# Shaping an antibody against an ANTAR domain protein

An arginine in a loop between helices is the landmark of this site on an ANTAR domain-containing protein from Rhodococcus pyridinivorans. The binder is an antibody Fv. All structures and binding outcomes here are computed predictions, with no affinity experiment behind them.

Target: MTESHDPTPDAWALRDRDLIATAKGIVMLRENIDADRAVQRLLELSTQRRITVQELAAEIVASTYNETV

Starting Fv: VH: QVQLVQSGAEVKKPGSSVKVSCKAFGGTLSNLDISWVRQAPGQGLEWMGRIILIRDKINYAQKFQGRVTLIADKSTNTAYMELSSLRSEDTAVYYCAGLDVEDSDEVVEIWGQGTMVTVSS VL: DIQMTQSPSSLSASVGDRVTITCRASQGDDITVAWYQQKPEKAPKSLIYANTSLFSGVPSRFSGSGSGTDFTLTISSLQPEDFATYYCQQDDGTLSTFGGGTKVEIK

Here is the predicted structure of the unmutated complex.
């Protein structure tokens, strides 16, 4: 079963791949690095923080939202 | 640098349990992520599970789910792997490995020396 | 579980050679690969984590590459101490599996 056809968008609900892509963009901007280096940075950070890349991405996205509030 | 020292070799009968210890020296166990890996004679490495102490998270390989228990005892700075319902195919060297992150964000992984567990009738 | 197919199972090489070992994952979303070296009757030594990052203290002649389902360990100039068996390991954030190993032997 896939959730890709959910017709009801939720501003707080992002799929894992969308969260990772969003976090990649945030890291690219914050660190002024290209996409390939941003992916590697996310993988390094997930190891350093002892969490999955999905969990890291969610934290990055959440922390970015909180900074704008 | 952290060092991991494992308990000595054991000979066990089928159906029994074994508890292998992994004691940390030169560092605090709770700062490590401990993985358990085994290697049957002449075979490759097989992942059994891990305990991520700073996250209170334990993952078990599906093959061992229900038979393996990973334990950390902070008071003795010692991790344990207990494997129950032993069979002859559980004969292997059992390793613990500790992943640590230094203040400079460098990642280090330290391996114990291995514990031979022989299961025979 | 994700299966890791490691190749070749063995190879022969001379000191100074560039050595390449590959691993293929049965699926590739959100996995990372680590690489290990093991000599006979010794515990493994950790080389690479997060696909391309060196563990502390590992010589720079070791490098990792790859993404998706295909991953490679390269030894740029083989040294006498590098004759060993090498293993890849995938980690999907919850579960982990090792490849079958590659024995690197002196030619």

Binder residues carry H: (heavy chain) or L: (light chain), and unprefixed residues belong to the target. Numbering is sequential along each chain. The landmark is Arg50, which faces the heavy chain, while the light chain meets the helix bearing Gln40, Leu43 and Glu44. Each design is made from, and compared with, the parent: the best design so far.

## The heavy chain at the Arg49–Thr52 stretch

Problem: H:Arg55, in CDR-H2, hydrogen-bonds to the Arg49 backbone and rests against Ile51. H:Leu99, in CDR-H3, lies against Arg50. If H:p.Arg55Gln/H:p.Leu99Lys were the only difference from the parent, would predicted binding stay the same?

Solution: No, it would decrease. The design cannot be placed reliably on the target. A lost backbone bond or a new positive charge near Arg50 could be responsible.

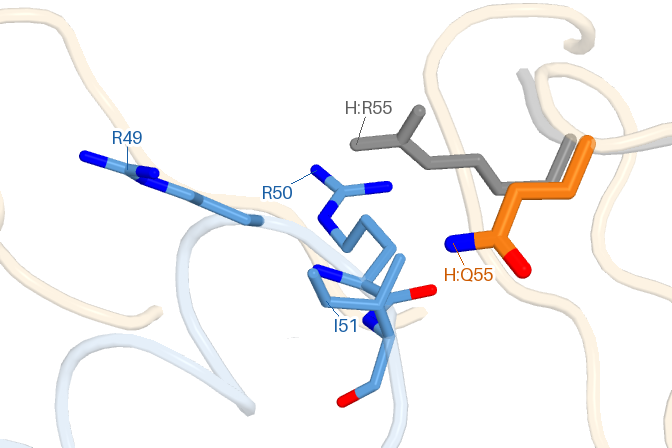
H:p.Arg55Gln overlaid on the parent's pose near Arg49, Arg50 and Ile51, with the old side chain gray, the new one orange and target residues blue. Throughout, dashed lines are the polar contacts of just the one model drawn; the text follows the consensus of the predictions, so the two can differ.

Problem: H:p.Arg55Gln alone changes the residue that meets Arg49 and Ile51. Is it a predicted improvement?

Solution: No, it is a step backward, again without a dependable pose. This substitution is enough to do harm, perhaps because glutamine is too short and lacks the charged tip that suits a backbone carbonyl.

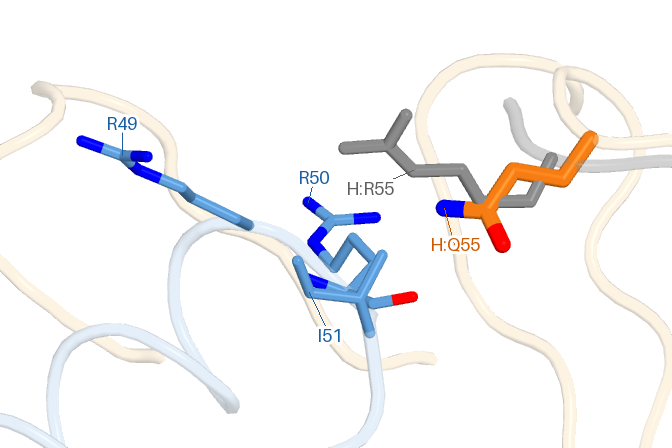
H:p.Arg55Gln overlaid on the parent's pose beside Arg49, Arg50 and Ile51.

Problem: H:Lys57, in CDR-H2, grazes Thr52 and Glu55, and H:Leu99 contacts Arg50. How would H:p.Lys57Arg/H:p.Leu99Met change the modelled interaction?

Solution: It would strengthen it, and this design becomes the parent. H:Arg57 forms a salt bridge with Glu55, and H:Met99 touches Thr47 as well as Arg50. Arginine's broad tip and methionine's flexible reach may both help, but their shares cannot be separated.

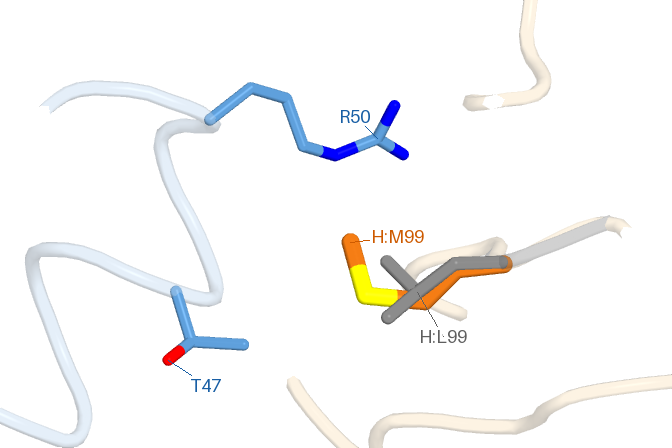
H:p.Leu99Met with Thr47 and Arg50.

Problem: H:Arg55 now touches Arg50 besides Arg49 and Ile51. The framework residue L:Tyr49 leans on Thr47. For predicted binding, is H:p.Arg55Lys/L:p.Tyr49Arg an upgrade or a downgrade?

Solution: A large downgrade, with no trustworthy pose. Lysine keeps the charge but offers fewer hydrogen-bonding options, and the loss of the tyrosine ring may also matter.

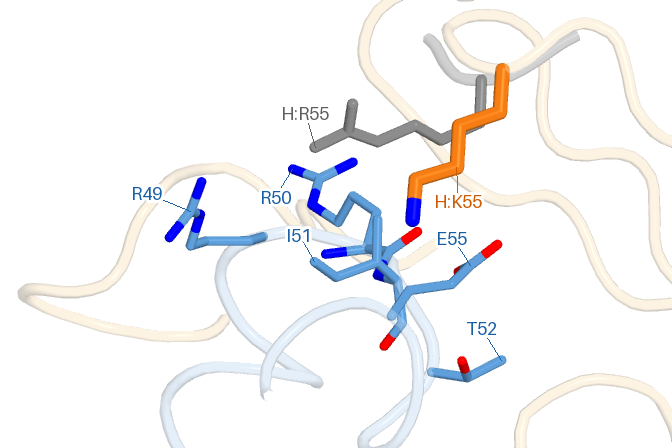
H:p.Arg55Lys overlaid on the parent's pose near Arg49, Arg50, Ile51 and Glu55.

Problem: H:Arg55 holds the Arg49 backbone. L:Ala50, in CDR-L2, touches Leu43 and bonds to Gln40 through its own backbone. With H:p.Arg55His/L:p.Ala50Pro, would predicted binding stay the same?

Solution: No, it would fall sharply, and the placement is uncertain. Histidine lacks arginine's reach, while proline has no backbone NH and may distort its loop.

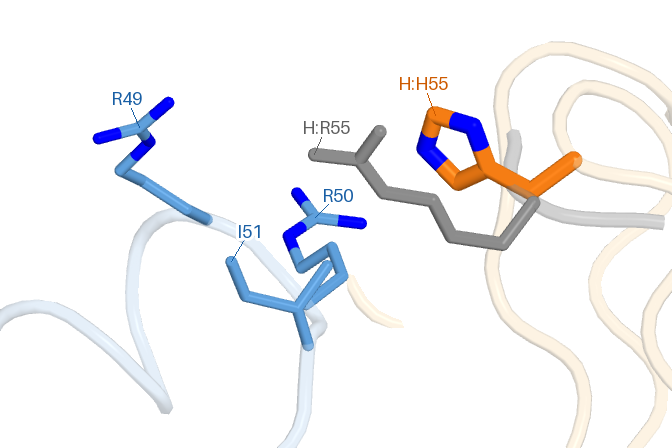
H:p.Arg55His overlaid on the parent's pose beside Arg49, Arg50 and Ile51.

Problem: H:Asp33, in CDR-H1, sits against Arg50 and forms a salt bridge with it. H:Arg55 spans Arg49 to Ile51. Is H:p.Asp33His/H:p.Arg55Gly a predicted improvement?

Solution: No, it is a long step backward, and no reliable complex emerges. Glycine removes the whole side chain and histidine removes a negative charge, so the hold on this stretch plausibly loosens from both sides.

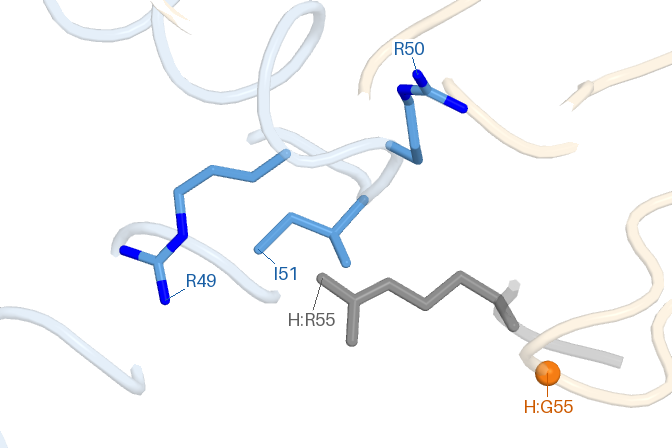
H:p.Arg55Gly overlaid on the parent's pose with Arg49, Arg50 and Ile51.

Problem: H:Asp33 and the CDR-H3 residue H:Asp100 both form salt bridges with Arg50. How would H:p.Asp33Arg/H:p.Asp100Gly change the modelled interaction?

Solution: It would weaken it greatly, leaving the pose in doubt. Both acids disappear and a positive charge arrives, which probably repels Arg50.

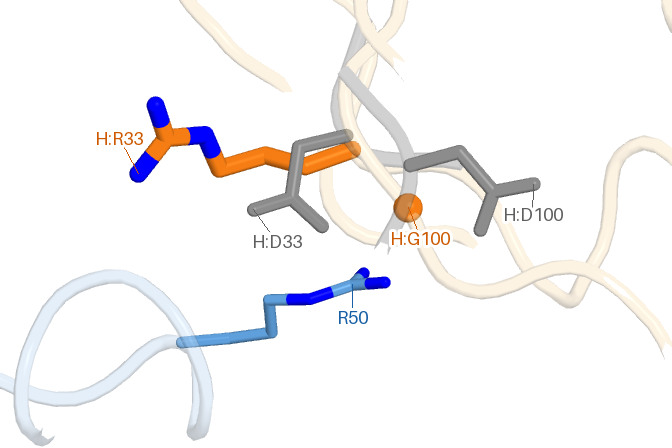
H:p.Asp33Arg/H:p.Asp100Gly overlaid on the parent's pose around Arg50.

## CDR-L1, CDR-L3 and the Arg50 pocket

Problem: L:Asp30, in CDR-L1, contacts Ile20, and L:Gly93, in CDR-L3, just brushes Thr52. For predicted binding, is L:p.Asp30Asn/L:p.Gly93Val an upgrade or a downgrade?

Solution: An upgrade, and the new parent. L:Val93 nestles against Arg50 and Ile51, while L:Asn30 only skims Ile20, Val39 and Leu43. H:Val107 loses touch with Thr47. Added nonpolar contact and the removal of a charge from greasy surroundings could each contribute.

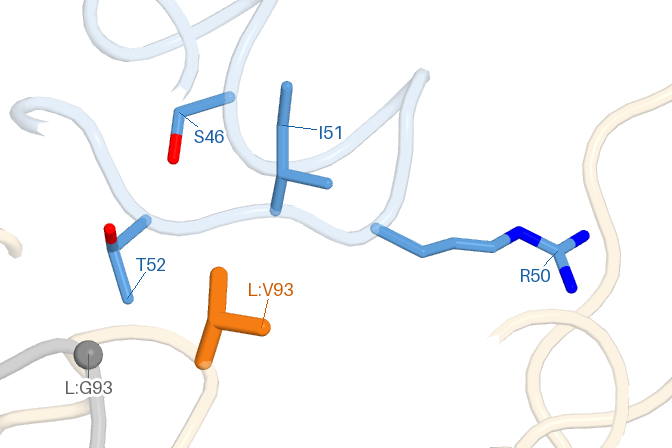
L:p.Gly93Val near Ser46, Arg50, Ile51 and Thr52, with the old binder overlaid on the new pose.

Problem: H:Arg55 bonds to the Arg49 backbone, and H:Asp100 pairs with Arg50. With H:p.Arg55Asp/H:p.Asp100Tyr, would predicted binding stay the same?

Solution: No, it would drop steeply, with no convincing pose. Aspartate cannot donate a hydrogen bond to a carbonyl, and tyrosine cannot form the salt bridge. Either loss may count.

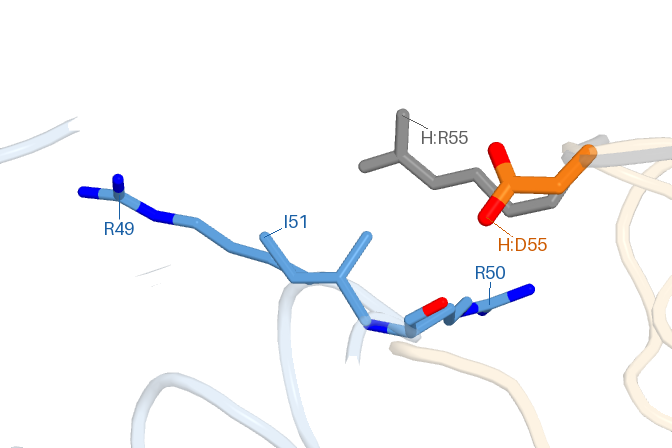
H:p.Arg55Asp overlaid on the parent's pose beside Arg49, Arg50 and Ile51.

Problem: L:Thr32, in CDR-L1, presses against Leu43. Is L:p.Thr32Ala a predicted improvement?

Solution: Yes, and it is carried forward as the parent. L:Ala32 hardly reaches Leu43. Meanwhile Gln40 gives up its hydrogen bonds to L:Thr52 and L:Ser53 and bonds to L:Asn51. The smaller side chain may let the light chain settle differently along the helix.

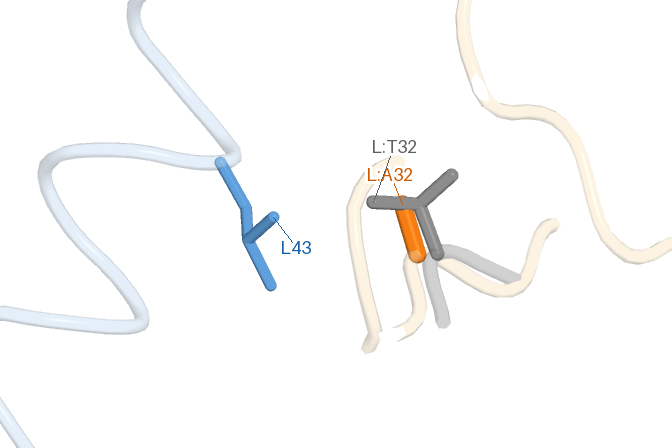
L:p.Thr32Ala beside Leu43.

## CDR-L2 and the residues flanking Arg50

Problem: H:Asp33 pairs with Arg50, and L:Ser53, in CDR-L2, hydrogen-bonds to Glu44. How would H:p.Asp33Arg/L:p.Ser53Thr change the modelled interaction?

Solution: It would weaken it greatly. L:Thr53 keeps the Glu44 bond and adds contact there. H:Arg33 still touches Arg50, but the salt bridges from both H:Asp33 and H:Asp100 are gone, and L:Val93 shifts from Arg50 to Thr52. Charge repulsion is the likelier cause, though it is not tested alone.

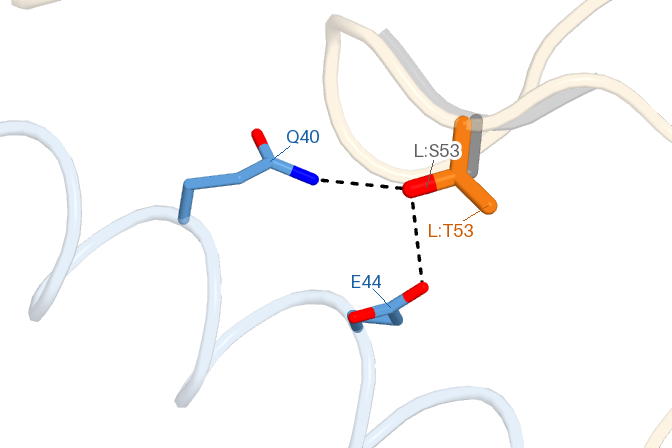
L:p.Ser53Thr with Gln40 and Glu44.

Problem: H:Ile52, in CDR-H2, grazes Arg50, and L:Ala50 now sits against Leu43 and Glu44. For predicted binding, is H:p.Ile52Val/L:p.Ala50Asp an upgrade or a downgrade?

Solution: A severe downgrade, without a dependable pose. Valine is a mild change, so suspicion falls on the aspartate, a negative charge placed next to a leucine and a glutamate.

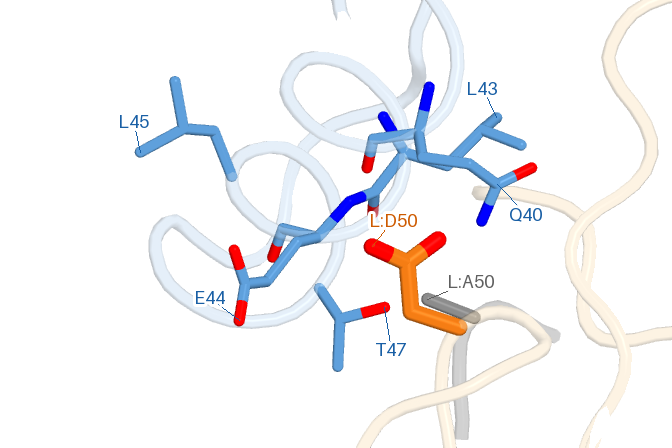
L:p.Ala50Asp overlaid on the parent's pose near Gln40, Leu43, Glu44 and Thr47.

Problem: L:Tyr49 now lies across Glu44 and Thr47 and hydrogen-bonds to Gln48. L:Asn51 bonds to Gln40. With L:p.Tyr49His/L:p.Asn51Tyr, would predicted binding stay the same?

Solution: No, it would decrease greatly. L:His49 only skims Thr47. L:Tyr51 touches Gln40 and Leu43, leaving L:Thr52 to bond to Gln40. H:Met99 also loses Thr47, and H:Asp105 loses its backbone bond to Gln48. Histidine may be too short for tyrosine's role, although the other substitution could share the blame.

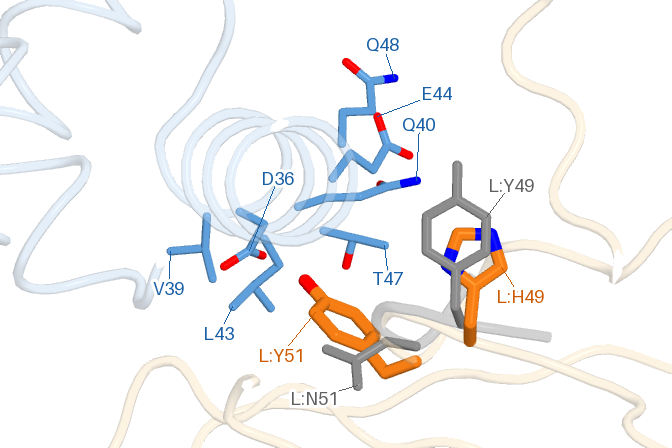
L:p.Tyr49His/L:p.Asn51Tyr along Gln40, Leu43, Glu44, Thr47 and Gln48.

Problem: H:Ile52 makes only glancing contact with Arg50. Is H:p.Ile52Glu a predicted improvement?

Solution: No, it is a major step backward. H:Glu52 forms no salt bridge and scarcely meets Arg50. H:Asp33 loses Arg50 altogether, and H:Asp105 loses its Gln48 bond. H:Arg55 gains a bond to the Arg50 backbone and L:Val93 gains Thr52, to no avail. The extra acid seems to upset the pocket, perhaps by repelling H:Asp33.

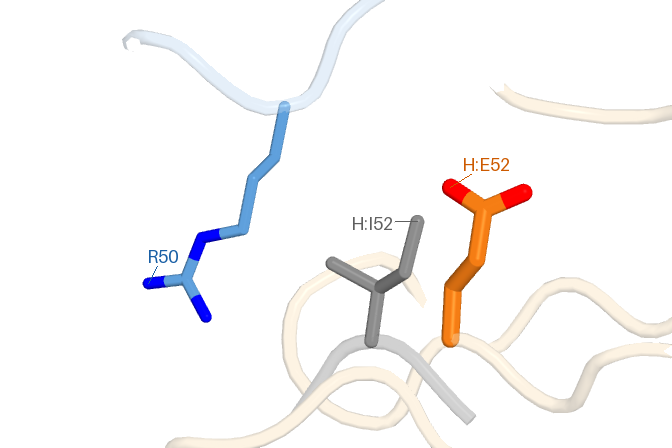
H:p.Ile52Glu beside Arg50.

Problem: L:Asn51 touches Gln40 and hydrogen-bonds to it. How would L:p.Asn51Phe change the modelled interaction?

Solution: It would weaken it. L:Phe51 lies against Gln40 and Leu43, and L:Thr52 takes over the hydrogen bond. As with tyrosine, the ring's added contact apparently fails to make up for a compact polar partner to Gln40.

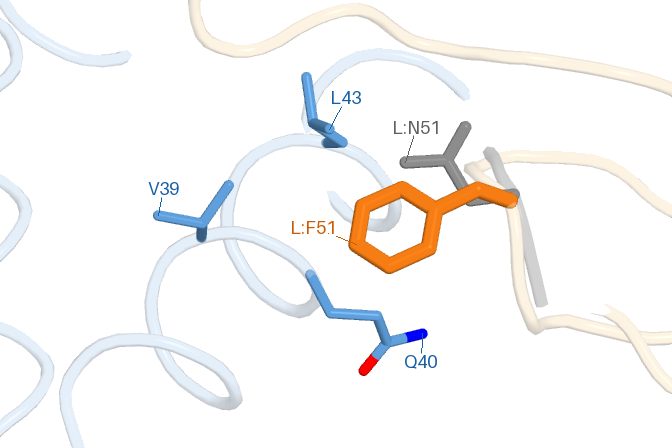
L:p.Asn51Phe with Val39, Gln40 and Leu43.

## CDR-H1, CDR-H2 and CDR-H3 at Arg50

Problem: H:Ile52 brushes Arg50, and H:Asp100 forms a salt bridge with it. For predicted binding, is H:p.Ile52Leu/H:p.Asp100Glu an upgrade or a downgrade?

Solution: Neither; it is a sideways move, and the parent stays. Both new residues meet Arg50 only lightly, and the salt bridge from this CDR-H3 position is lost. Keeping the same chemical character at both sites may be enough.

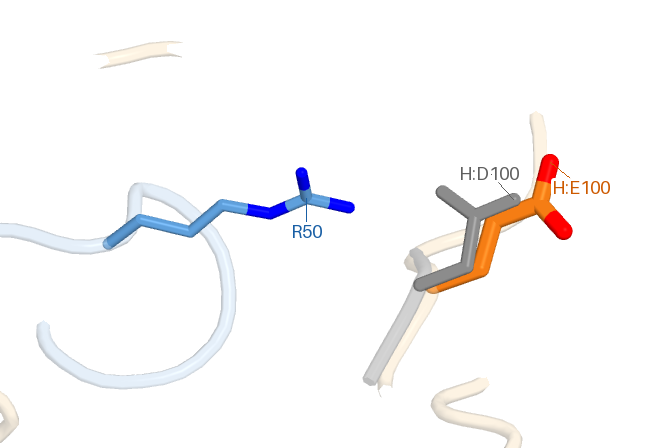
H:p.Asp100Glu beside Arg50.

Problem: H:Asp33 pairs with Arg50, and H:Ile52 sits at its edge. With H:p.Asp33Pro/H:p.Ile52Arg, would predicted binding stay the same?

Solution: No, it would fall sharply, and the design cannot be placed reliably. Proline removes the acid and may strain the backbone, while arginine brings a like charge toward Arg50.

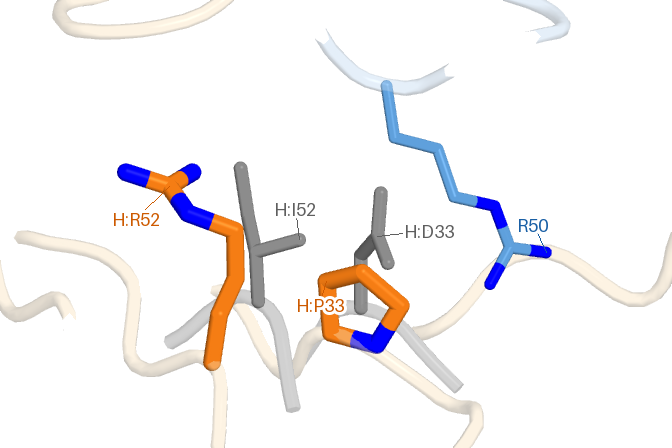
H:p.Asp33Pro/H:p.Ile52Arg overlaid on the parent's pose around Arg50.

Problem: H:Asp33 offers Arg50 both close contact and a salt bridge. Is H:p.Asp33Trp a predicted improvement?

Solution: No, it is on par, and the parent stays. H:Trp33 gives up the salt bridge but lies against Arg50 and Thr47. An aromatic face can interact well with arginine's flat, charged tip, which may offset the loss.

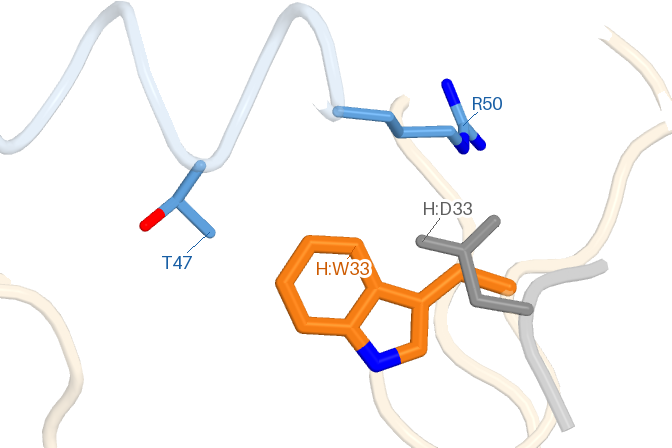
H:p.Asp33Trp with Thr47 and Arg50.

## The whole interface

The best design overall carries H:p.Lys57Arg/H:p.Leu99Met/L:p.Asp30Asn/L:p.Thr32Ala/L:p.Gly93Val. It is predicted to bind far better than the starting Fv, and its interface is modelled with confidence.

Final Fv: VH: QVQLVQSGAEVKKPGSSVKVSCKAFGGTLSNLDISWVRQAPGQGLEWMGRIILIRDRINYAQKFQGRVTLIADKSTNTAYMELSSLRSEDTAVYYCAGMDVEDSDEVVEIWGQGTMVTVSS VL: DIQMTQSPSSLSASVGDRVTITCRASQGDNIAVAWYQQKPEKAPKSLIYANTSLFSGVPSRFSGSGSGTDFTLTISSLQPEDFATYYCQQDDVTLSTFGGGTKVEIK

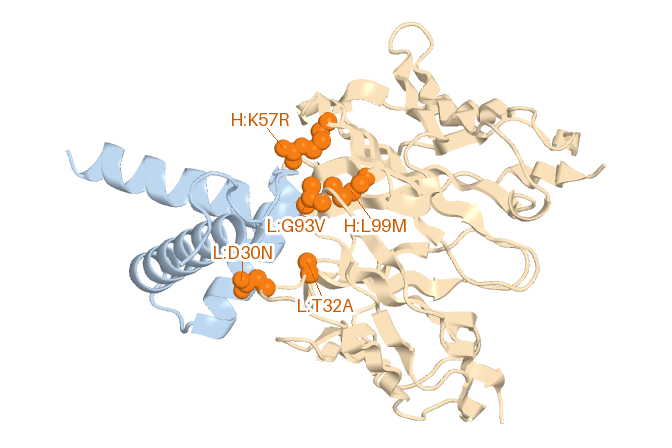
The final complex, with the target pale blue, the binder pale orange and side chains that differ from the start shown as orange spheres.

## What the target asks of a binder

At Arg50, the predictions favor the acids H:Asp33 and H:Asp100 within a nonpolar lining that includes H:Ile54, H:Val101 and L:Val93. Each salt bridge can be lost: tryptophan is tolerated in place of H:Asp33, and H:Glu100 is tolerated alongside H:Leu52. H:Ile52 is best kept nonpolar, as even an acid there is costly. Every design that adds a positive charge beside Arg50 fares worse.

The Arg49 backbone is best served by H:Arg55. All designs replacing it lose ground, though only glutamine is tested alone. The predictions also favor H:Arg57 facing Glu55 together with H:Met99 against Thr47.

Along the helix, they favor small side chains near Leu43 (L:Ala32 and L:Ala50), L:Tyr49 across Glu44, Thr47 and Gln48, and compact polar partners for Gln40 and Glu44 (L:Asn51 and L:Ser53). Avoid an aromatic ring in place of L:Asn51, and be wary of an acid or proline in place of L:Ala50.